The target was an ANTAR domain-containing protein from Streptomyces.

Target sequence: MTSEADTTQQLSQHPAPPETSMNTVLRLEDENLQLKEAVRSHAVVDQAIGVILAVGQLTPDQGWDVLRSTSQNTNIKLRHVAELIVDWARTGRLPTEIRSQLEHQLGVDRRRE

Starting antibody Fv, numbered sequentially along each chain: VH: DVQLQESGPSLVKPSQTLSLTCSVTGDSITDDYWSWIRKFPGNRLEYMGFVYDERYISYNPSLKSRISITRDTSKNQYYLDLNSVTTEDTATYYCANSHLKYWGQGTLVTVSA VL: DIVLTQSPATLSVTPGNSVSLSCRASQSIGKALHWYQQKSHESPRLLIKYANKLASGIPSRFSGSGSGTDFTLSINSVETEDFGMYFCQQTPYWSYTFGGGTKLEIK

Modelled complex:
Amino acid sequence: MTSEADTTQQLSQHPAPPETSMNTVLRLEDENLQLKEAVRSHAVVDQAIGVILAVGQLTPDQGWDVLRSTSQNTNIKLRHVAELIVDWARTGRLPTEIRSQLEHQLGVDRRRE
Amino acid sequence: DVQLQESGPSLVKPSQTLSLTCSVTGDSITDDYWSWIRKFPGNRLEYMGFVYDERYISYNPSLKSRISITRDTSKNQYYLDLNSVTTEDTATYYCANSHLKYWGQGTLVTVSA
Amino acid sequence: DIVLTQSPATLSVTPGNSVSLSCRASQSIGKALHWYQQKSHESPRLLIKYANKLASGIPSRFSGSGSGTDFTLSINSVETEDFGMYFCQQTPYWSYTFGGGTKLEIK
Repeated sequence: MTSEADTTQQLSQHPAPPETSMNTVLRLEDENLQLKEAVRSHAVVDQAIGVILAVGQLTPDQGWDVLRSTSQNTNIKLRHVAELIVDWARTGRLPTEIRSQLEHQLGVDRRRE
Repeated sequence: DVQLQESGPSLVKPSQTLSLTCSVTGDSITDDYWSWIRKFPGNRLEYMGFVYDERYISYNPSLKSRISITRDTSKNQYYLDLNSVTTEDTATYYCANSHLKYWGQGTLVTVSA
Repeated sequence: DIVLTQSPATLSVTPGNSVSLSCRASQSIGKALHWYQQKSHESPRLLIKYANKLASGIPSRFSGSGSGTDFTLSINSVETEDFGMYFCQQTPYWSYTFGGGTKLEIK
């Protein structure tokens, strides 16, 4: 039975608004791009935590606390601090304010445990 | 520019759960962690907690047994649930970003019989 | 927990005069102390971050100072739009403790 295919062809020949179908595609593409960016953002934060764990010999929860506190006390967005820390792992370069705060937070977290 | 908007009921009965939604526009909630703050009659502010994701959530110890903060990245929203409310939970509730620079307009929630 | 004590609780001032508001922390918090203004029926607004860094869009008549346990918010030549509540807040500890506030009102 081809009734759904025939119905679809009939509905397709009805003045179905191509703009409506195109609007749906554009919306889904935008949602897809937003979800991909969300995955990338979490990956870089997780990578930064990994760098912090290695440097400070910390647990993941402690590494998160260090990252968050560094972001808070420098007033720099969490993702951006994470990006700078990941780049630092490769290049050895970290802005002085960020490095100072990171080192302070590593000292504070070690004393807490 | 980042904009936050609280929504939810303005009246809750004692012993029920207070549930609020924060809708965020102008930024993705995946790039940061997000806060709930409340202001009591008499102008005292209390930081309630934050959510980054399912792994990194933190609550004010005074609320820890009653509070839940969750998020839905597909809607770019995060939520407050406060269980077992009493009249002492009457307050204006605010959502805000991690650095407390961007705040919602606040919503008054009254707890009364 | 860190306790932030703000004084005075209420400060009456004639527009044009200058004032200073105090915030004292129960333990040293370095410079991680932030100031907020809240006018009637508005959300809190960040004025000063990290003790002395003026937030974007805040008039230069506002300034902050202090470190350790003693912090001051100064307002030079108070304007009528400045009346309202002022809160200090700390961030080195996760609790983000707020002070009890100082009400600035017209004399």

All the structures and outcomes that follow were predicted by computation, and none was tested experimentally.

In the first trial of our computational screen, heavy-chain R55->E was predicted to strengthen binding. In CDR-H2, the arginine had formed a salt bridge with the target's D46. The glutamate gave that up and even brought its negative charge close to D46, but it lay against the target's H42 and hydrogen-bonded to it. Nearby, heavy-chain D32 and Y52 gained hydrogen bonds to the target backbone at L78 and S41, while heavy-chain T30 and D31 lost theirs to S41. The H42 contact and the resettled loops apparently outweighed an unfavorable pairing of charges. This variant became the incumbent, the best design so far and the basis for the next trial.

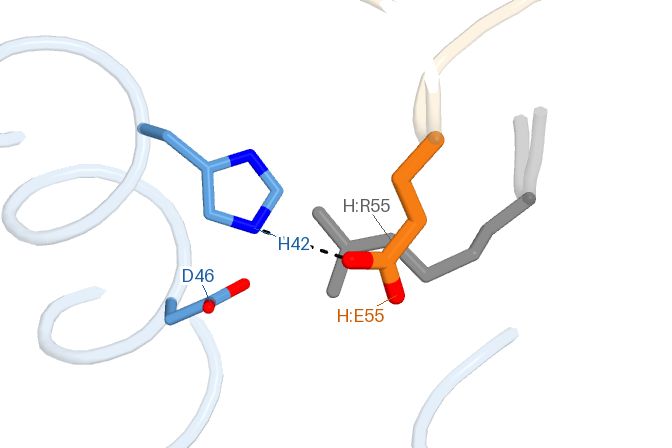
Heavy-chain R55->E beside the target's H42 and D46, with the old side chain in gray, the new one in orange and target residues in blue. In every panel, a dashed line is a polar contact in that particular model; the description keeps to bonds found in a majority of the models.

Once heavy-chain Y33->W + light-chain W94->R were introduced, the antibody became a tighter binder in the prediction. The CDR-H1 tyrosine had rested on the target's R68 and L78 and hydrogen-bonded to Q72. Tryptophan lost that bond but spread its larger ring across all three residues. In CDR-L3, a tryptophan that only grazed the target's R68 gave way to an arginine that formed a salt bridge with D65. Either the broader aromatic surface or the new charge pair could have helped, and both substitutions were carried forward.

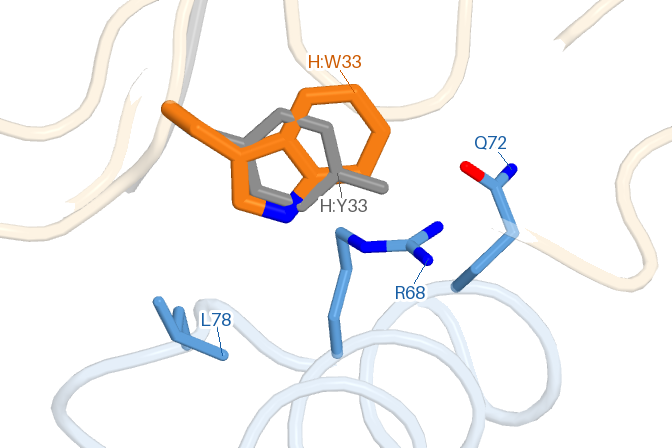
Heavy-chain Y33->W with the target's R68, Q72 and L78.

So, the next variant, light-chain K31->S + P92->K, versus the incumbent: the two were predicted to bind about equally. Position 31, in CDR-L1, had no lasting contact with the target as either lysine or serine. At position 92, in CDR-L3, the proline had just brushed the target's S69, and the lysine just brushed R68. Little was gained or lost at these peripheral positions, and the incumbent stayed.

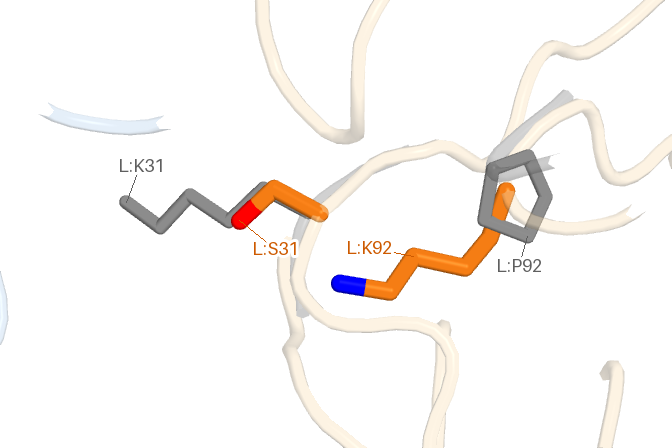
Light-chain K31->S + P92->K, with no target residue near enough to be drawn.

All told, the following variant, heavy-chain T30->Q, was expected to bind the target more weakly. In the incumbent, this CDR-H1 threonine sat against the target's A38, and its backbone hydrogen-bonded to S41. Glutamine kept the backbone bond but leaned on E37 instead, and heavy-chain S74 lost touch with the target's E31. A long, flexible side chain may have fitted this stretch of helix less well than a compact, branched one. The substitution was dropped.

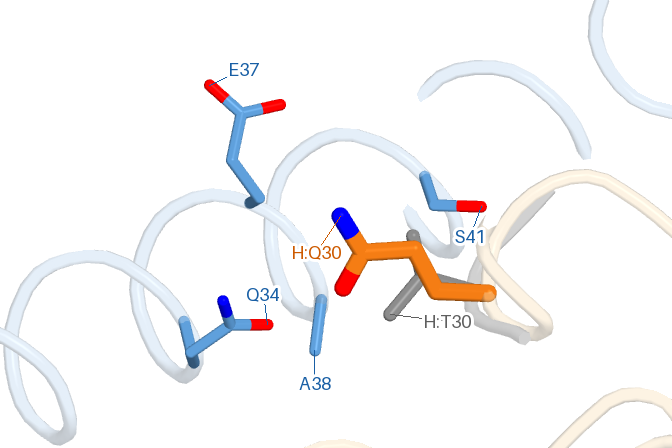
Heavy-chain T30->Q with the target's Q34, E37, A38 and S41.

In the next trial, heavy-chain T30->A + light-chain T91->S were predicted to weaken binding. Alanine, like glutamine, preserved the backbone bond to the target's S41 but lost the A38 contact. In CDR-L3, serine still lay against the target's Q72, as threonine had. With both a longer and a shorter residue faring worse at heavy-chain position 30, threonine's particular shape seemed useful, although the light-chain substitution could have shared the cost here. Neither was kept.

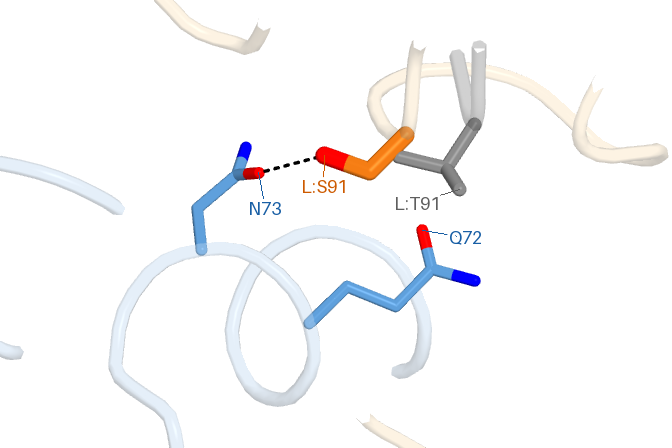
Light-chain T91->S with the target's Q72 and N73.

With heavy-chain D27->N + light-chain Y93->T introduced, the antibody became a weaker binder in the model. The CDR-H1 aspartate had formed a salt bridge with K77, in a loop of the target. Asparagine still touched that lysine and hydrogen-bonded to it, but offered no countercharge. In CDR-L3, the tyrosine had made only glancing contact with the target's R68, whereas the threonine bonded to it through the backbone. The lost salt bridge was the more obvious liability, though the trial could not separate the two substitutions. The incumbent stood.

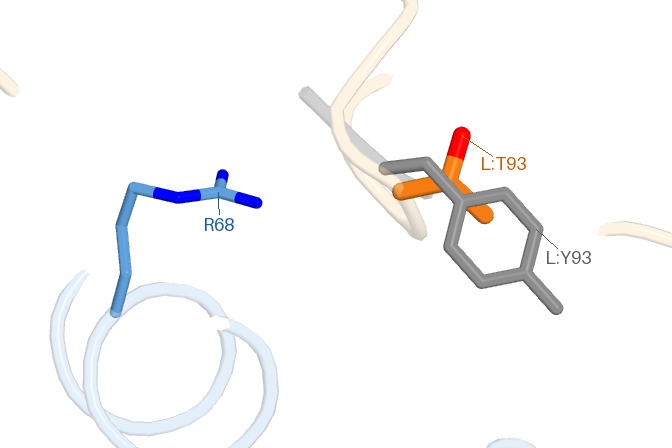
Light-chain Y93->T with the target's R68.

Then light-chain Y96->R versus the incumbent: the variant was predicted to bind more weakly. This CDR-L3 tyrosine had hydrogen-bonded to the target's R68. Arginine found a hydrogen bond to Q72 instead, but placed its positive charge next to that of R68. Other contacts suffered too, as light-chain R94 lost its salt bridge with the target's D65 and heavy-chain T30 and Y52 lost hydrogen bonds to S41. Repulsion at such a central site plausibly unsettled the wider interface, and the tyrosine was retained.

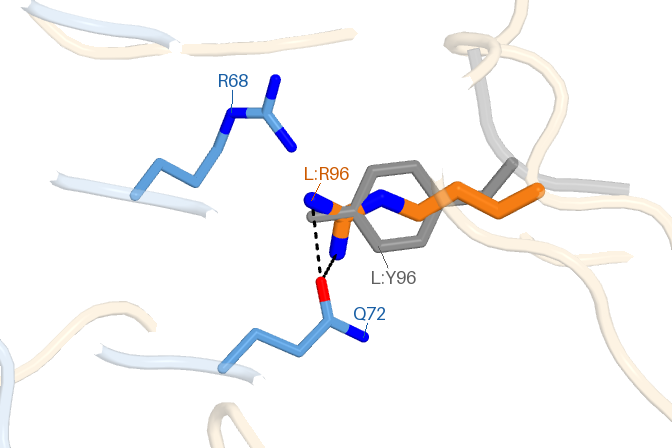
Light-chain Y96->R with the target's R68 and Q72.

Taken together, heavy-chain D27->T + F50->Y gave a variant expected to bind the target more weakly. Threonine at position 27 no longer engaged the target, so the salt bridge with K77 disappeared. In CDR-H2, tyrosine kept the phenylalanine's contacts with the target's W64 and R68 and added hydrogen bonds to both. Meanwhile, heavy-chain D31 lost its backbone hydrogen bond and close fit with the target's R79. Removing the charge at position 27 had again coincided with a setback, suggesting that the K77 pairing mattered, while the effect of the added hydroxyl remained unresolved. Both substitutions were discarded.

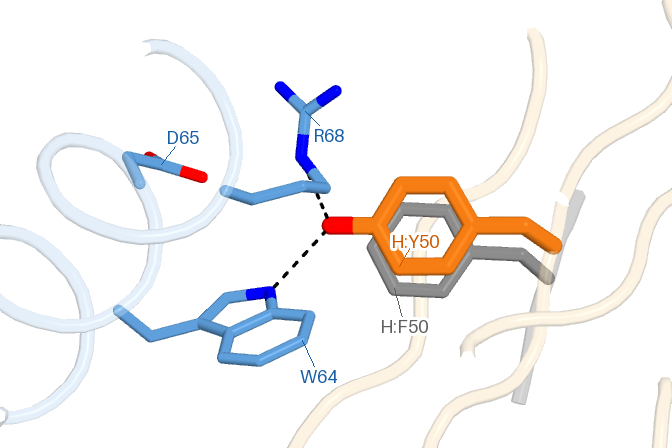
Heavy-chain F50->Y with the target's W64, D65 and R68.

In the screen, light-chain K53->R was predicted to leave binding essentially unchanged. The CDR-L2 lysine had no consistent partner on the target, and the arginine only skimmed N73. Exchanging one positive side chain for another at the rim added no firm interaction in this model, and the incumbent remained.

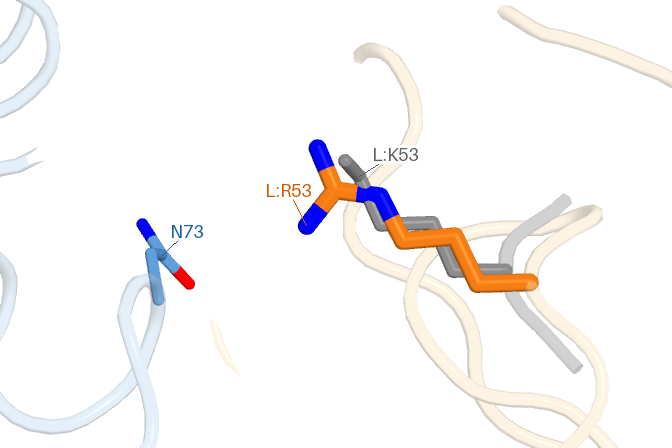
Light-chain K53->R with the target's N73.

Once light-chain Y50->F + R94->H were introduced, the modelled antibody became neither a tighter nor a weaker binder. In CDR-L2, phenylalanine rested on the target's N73 just as tyrosine had, so the ring seemed sufficient there. Histidine at position 94 gave up the salt bridge with the target's D65 and made only faint contact with R68, while light-chain Y93 picked up a contact with the target's R112. The D65 bridge therefore looked dispensable, or at least easy to compensate for. The incumbent was kept.

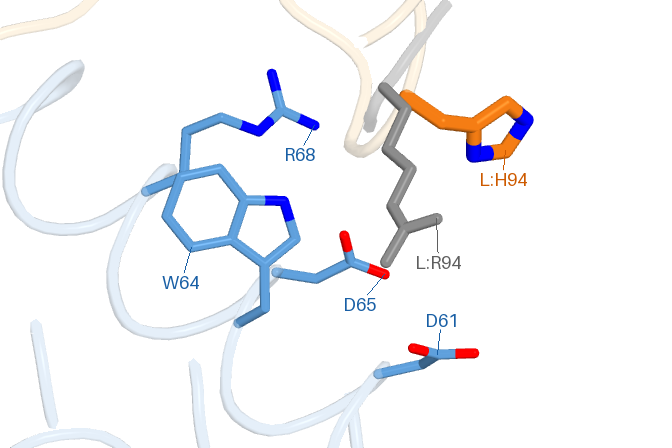
Light-chain R94->H with the target's D61, W64, D65 and R68.

So, heavy-chain D31->V + light-chain R94->Y versus the incumbent: the variant came out weaker in predicted binding. In CDR-H1, valine preserved the aspartate's backbone hydrogen bond and close contact with the target's R79, but could not form its salt bridge. Tyrosine at light-chain position 94 lost the bridge to the target's D65 and scarcely reached R68. Because losing the D65 bridge had been tolerated in the previous trial, the missing charge opposite R79 was the likelier cause, although it was not tested alone. Neither substitution went forward.

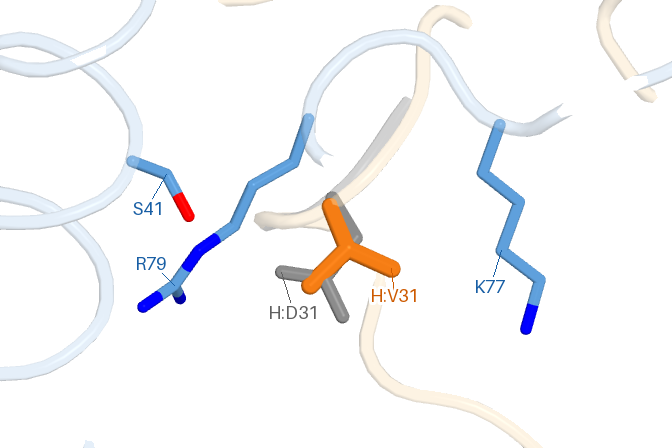
Heavy-chain D31->V with the target's S41, K77 and R79.

All told, the light-chain G30->E variant was predicted to bind the target much as the incumbent did. The CDR-L1 glycine had made no stable contact, whereas glutamate reached the target's H104, lay against it and formed a hydrogen bond. The contacts alone did not explain why this brought no benefit, though an exposed hydrogen bond often gains little over one made with water. The glycine stayed.

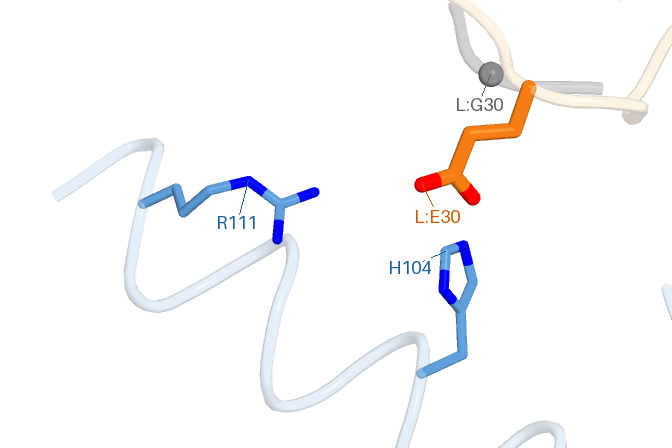
Light-chain G30->E with the target's H104 and R111.

In another trial, light-chain K53->R + Y93->T were predicted to strengthen binding. Where the lysine had found no partner, the arginine now hydrogen-bonded to the backbone of the target's N73. Threonine at position 93 had as little contact with the target's R68 as the tyrosine, but its neighbors, light-chain T91 and P92, gained backbone hydrogen bonds to that arginine. Heavy-chain H99, in CDR-H3, also gained a hydrogen bond to the target's S71.

The smaller residue may have let CDR-L3 settle around R68. Still, K53->R alone had made no predicted difference, and Y93->T had appeared in a losing pair with heavy-chain D27->N, so the gain could be assigned only to the combination. This result did strengthen the suspicion that D27->N had caused the earlier loss. Both light-chain substitutions entered the incumbent.

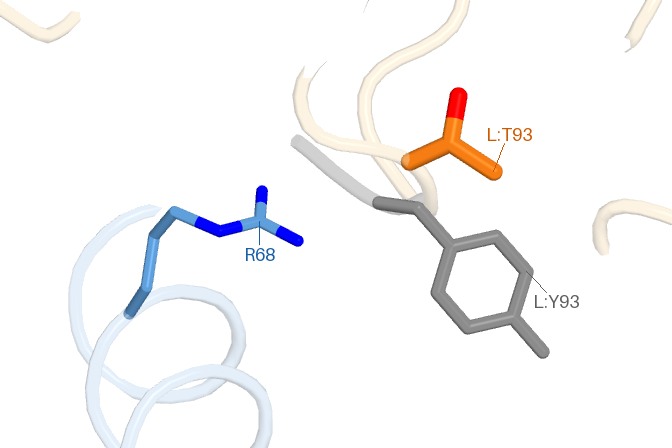
Light-chain Y93->T with the target's R68.

After heavy-chain Y52->M + light-chain P92->R were introduced, the antibody was neither tighter nor weaker in predicted binding. In CDR-H2, methionine covered the target's S41, V45 and L78 as tyrosine had, but without the hydrogen bond to the S41 backbone. Arginine at light-chain position 92 lost the backbone bond to the target's R68 and approached the like charge of R112, while light-chain R53 gained a salt bridge with the target's E97. Gains and losses may have cancelled, and hydrophobic bulk seemed to do much of the work at heavy-chain position 52. The incumbent was unchanged.

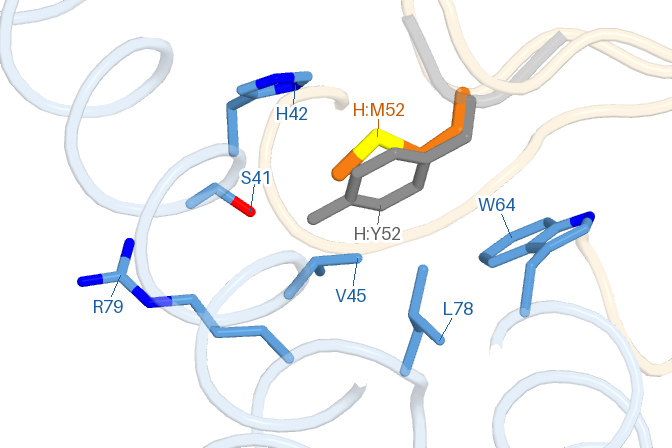
Heavy-chain Y52->M with the target's S41, H42, V45, W64, L78 and R79.

Then heavy-chain D53->E + Y56->L versus the incumbent: the variant was predicted to bind far more weakly. Both positions lay in CDR-H2. The tyrosine had spanned the target's H42, V45, I49 and W64 and hydrogen-bonded to D46, whereas leucine kept only the W64 contact. Glutamate at position 53 maintained the aspartate's interactions with the target's H42 but carried its negative charge toward D46. Heavy-chain E55 also lost its hold on H42. Uncovering a largely hydrophobic patch while crowding acidic groups together could explain the large drop, though their shares were unknown. The pair was rejected.

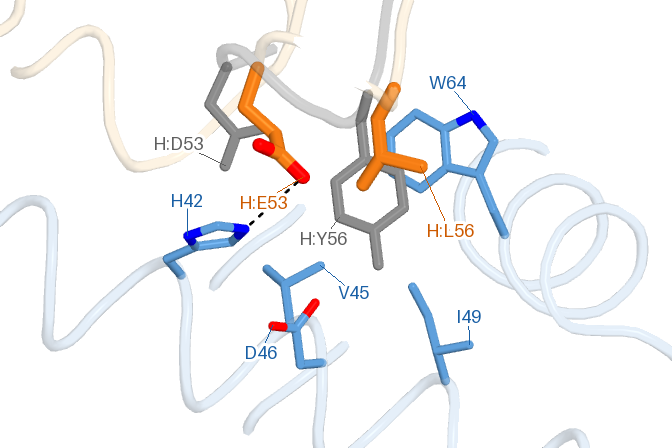
Heavy-chain D53->E + Y56->L with the target's H42, V45, D46, I49 and W64.

The best design overall carried heavy-chain Y33->W + R55->E and light-chain K53->R + Y93->T + W94->R. It was predicted to bind far more strongly than the starting antibody, and its interface was modelled with confidence.

Final sequence: VH: DVQLQESGPSLVKPSQTLSLTCSVTGDSITDDWWSWIRKFPGNRLEYMGFVYDEEYISYNPSLKSRISITRDTSKNQYYLDLNSVTTEDTATYYCANSHLKYWGQGTLVTVSA VL: DIVLTQSPATLSVTPGNSVSLSCRASQSIGKALHWYQQKSHESPRLLIKYANRLASGIPSRFSGSGSGTDFTLSINSVETEDFGMYFCQQTPTRSYTFGGGTKLEIK

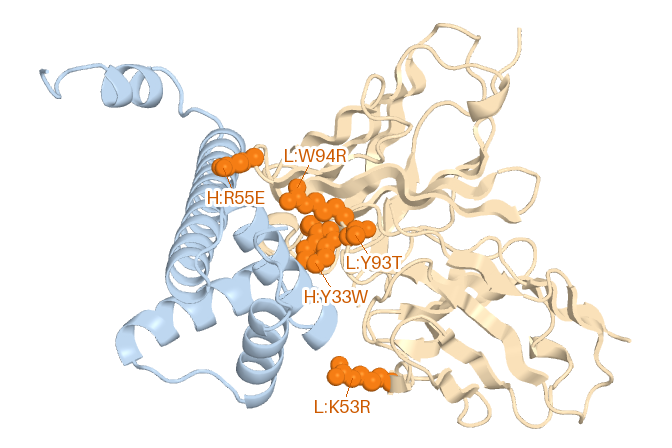
The final complex, with the target in pale blue, the antibody in pale orange and the side chains that differ from the start as orange spheres.

For this target, the predictions favored large, mostly aromatic side chains over the surface formed by V45, I49, W64, L78 and the stem of R68. Heavy-chain W33, F50, Y52 and Y56 supplied that cover, with methionine apparently tolerable at position 52. They also favored aspartates at heavy-chain positions 27 and 31, opposite the target's K77 and R79, and a threonine at position 30 beside S41. The target's H42 was served by hydrogen bonds from heavy-chain D53 and E55.

Along the target's stretch from R68 to N75, the preferred partners were hydrogen-bonding groups: light-chain Y96, the CDR-L3 backbone next to a small T93, light-chain R53 and heavy-chain H99. Light-chain R94 paired with the target's D61 and D65 in the final model, but looked replaceable, and changes in CDR-L1 offered little. The predictions argued against neutralizing the two CDR-H1 aspartates, placing a positive charge at light-chain position 96 beside the target's R68, or shrinking heavy-chain Y56 while pushing more negative charge toward the target's D46.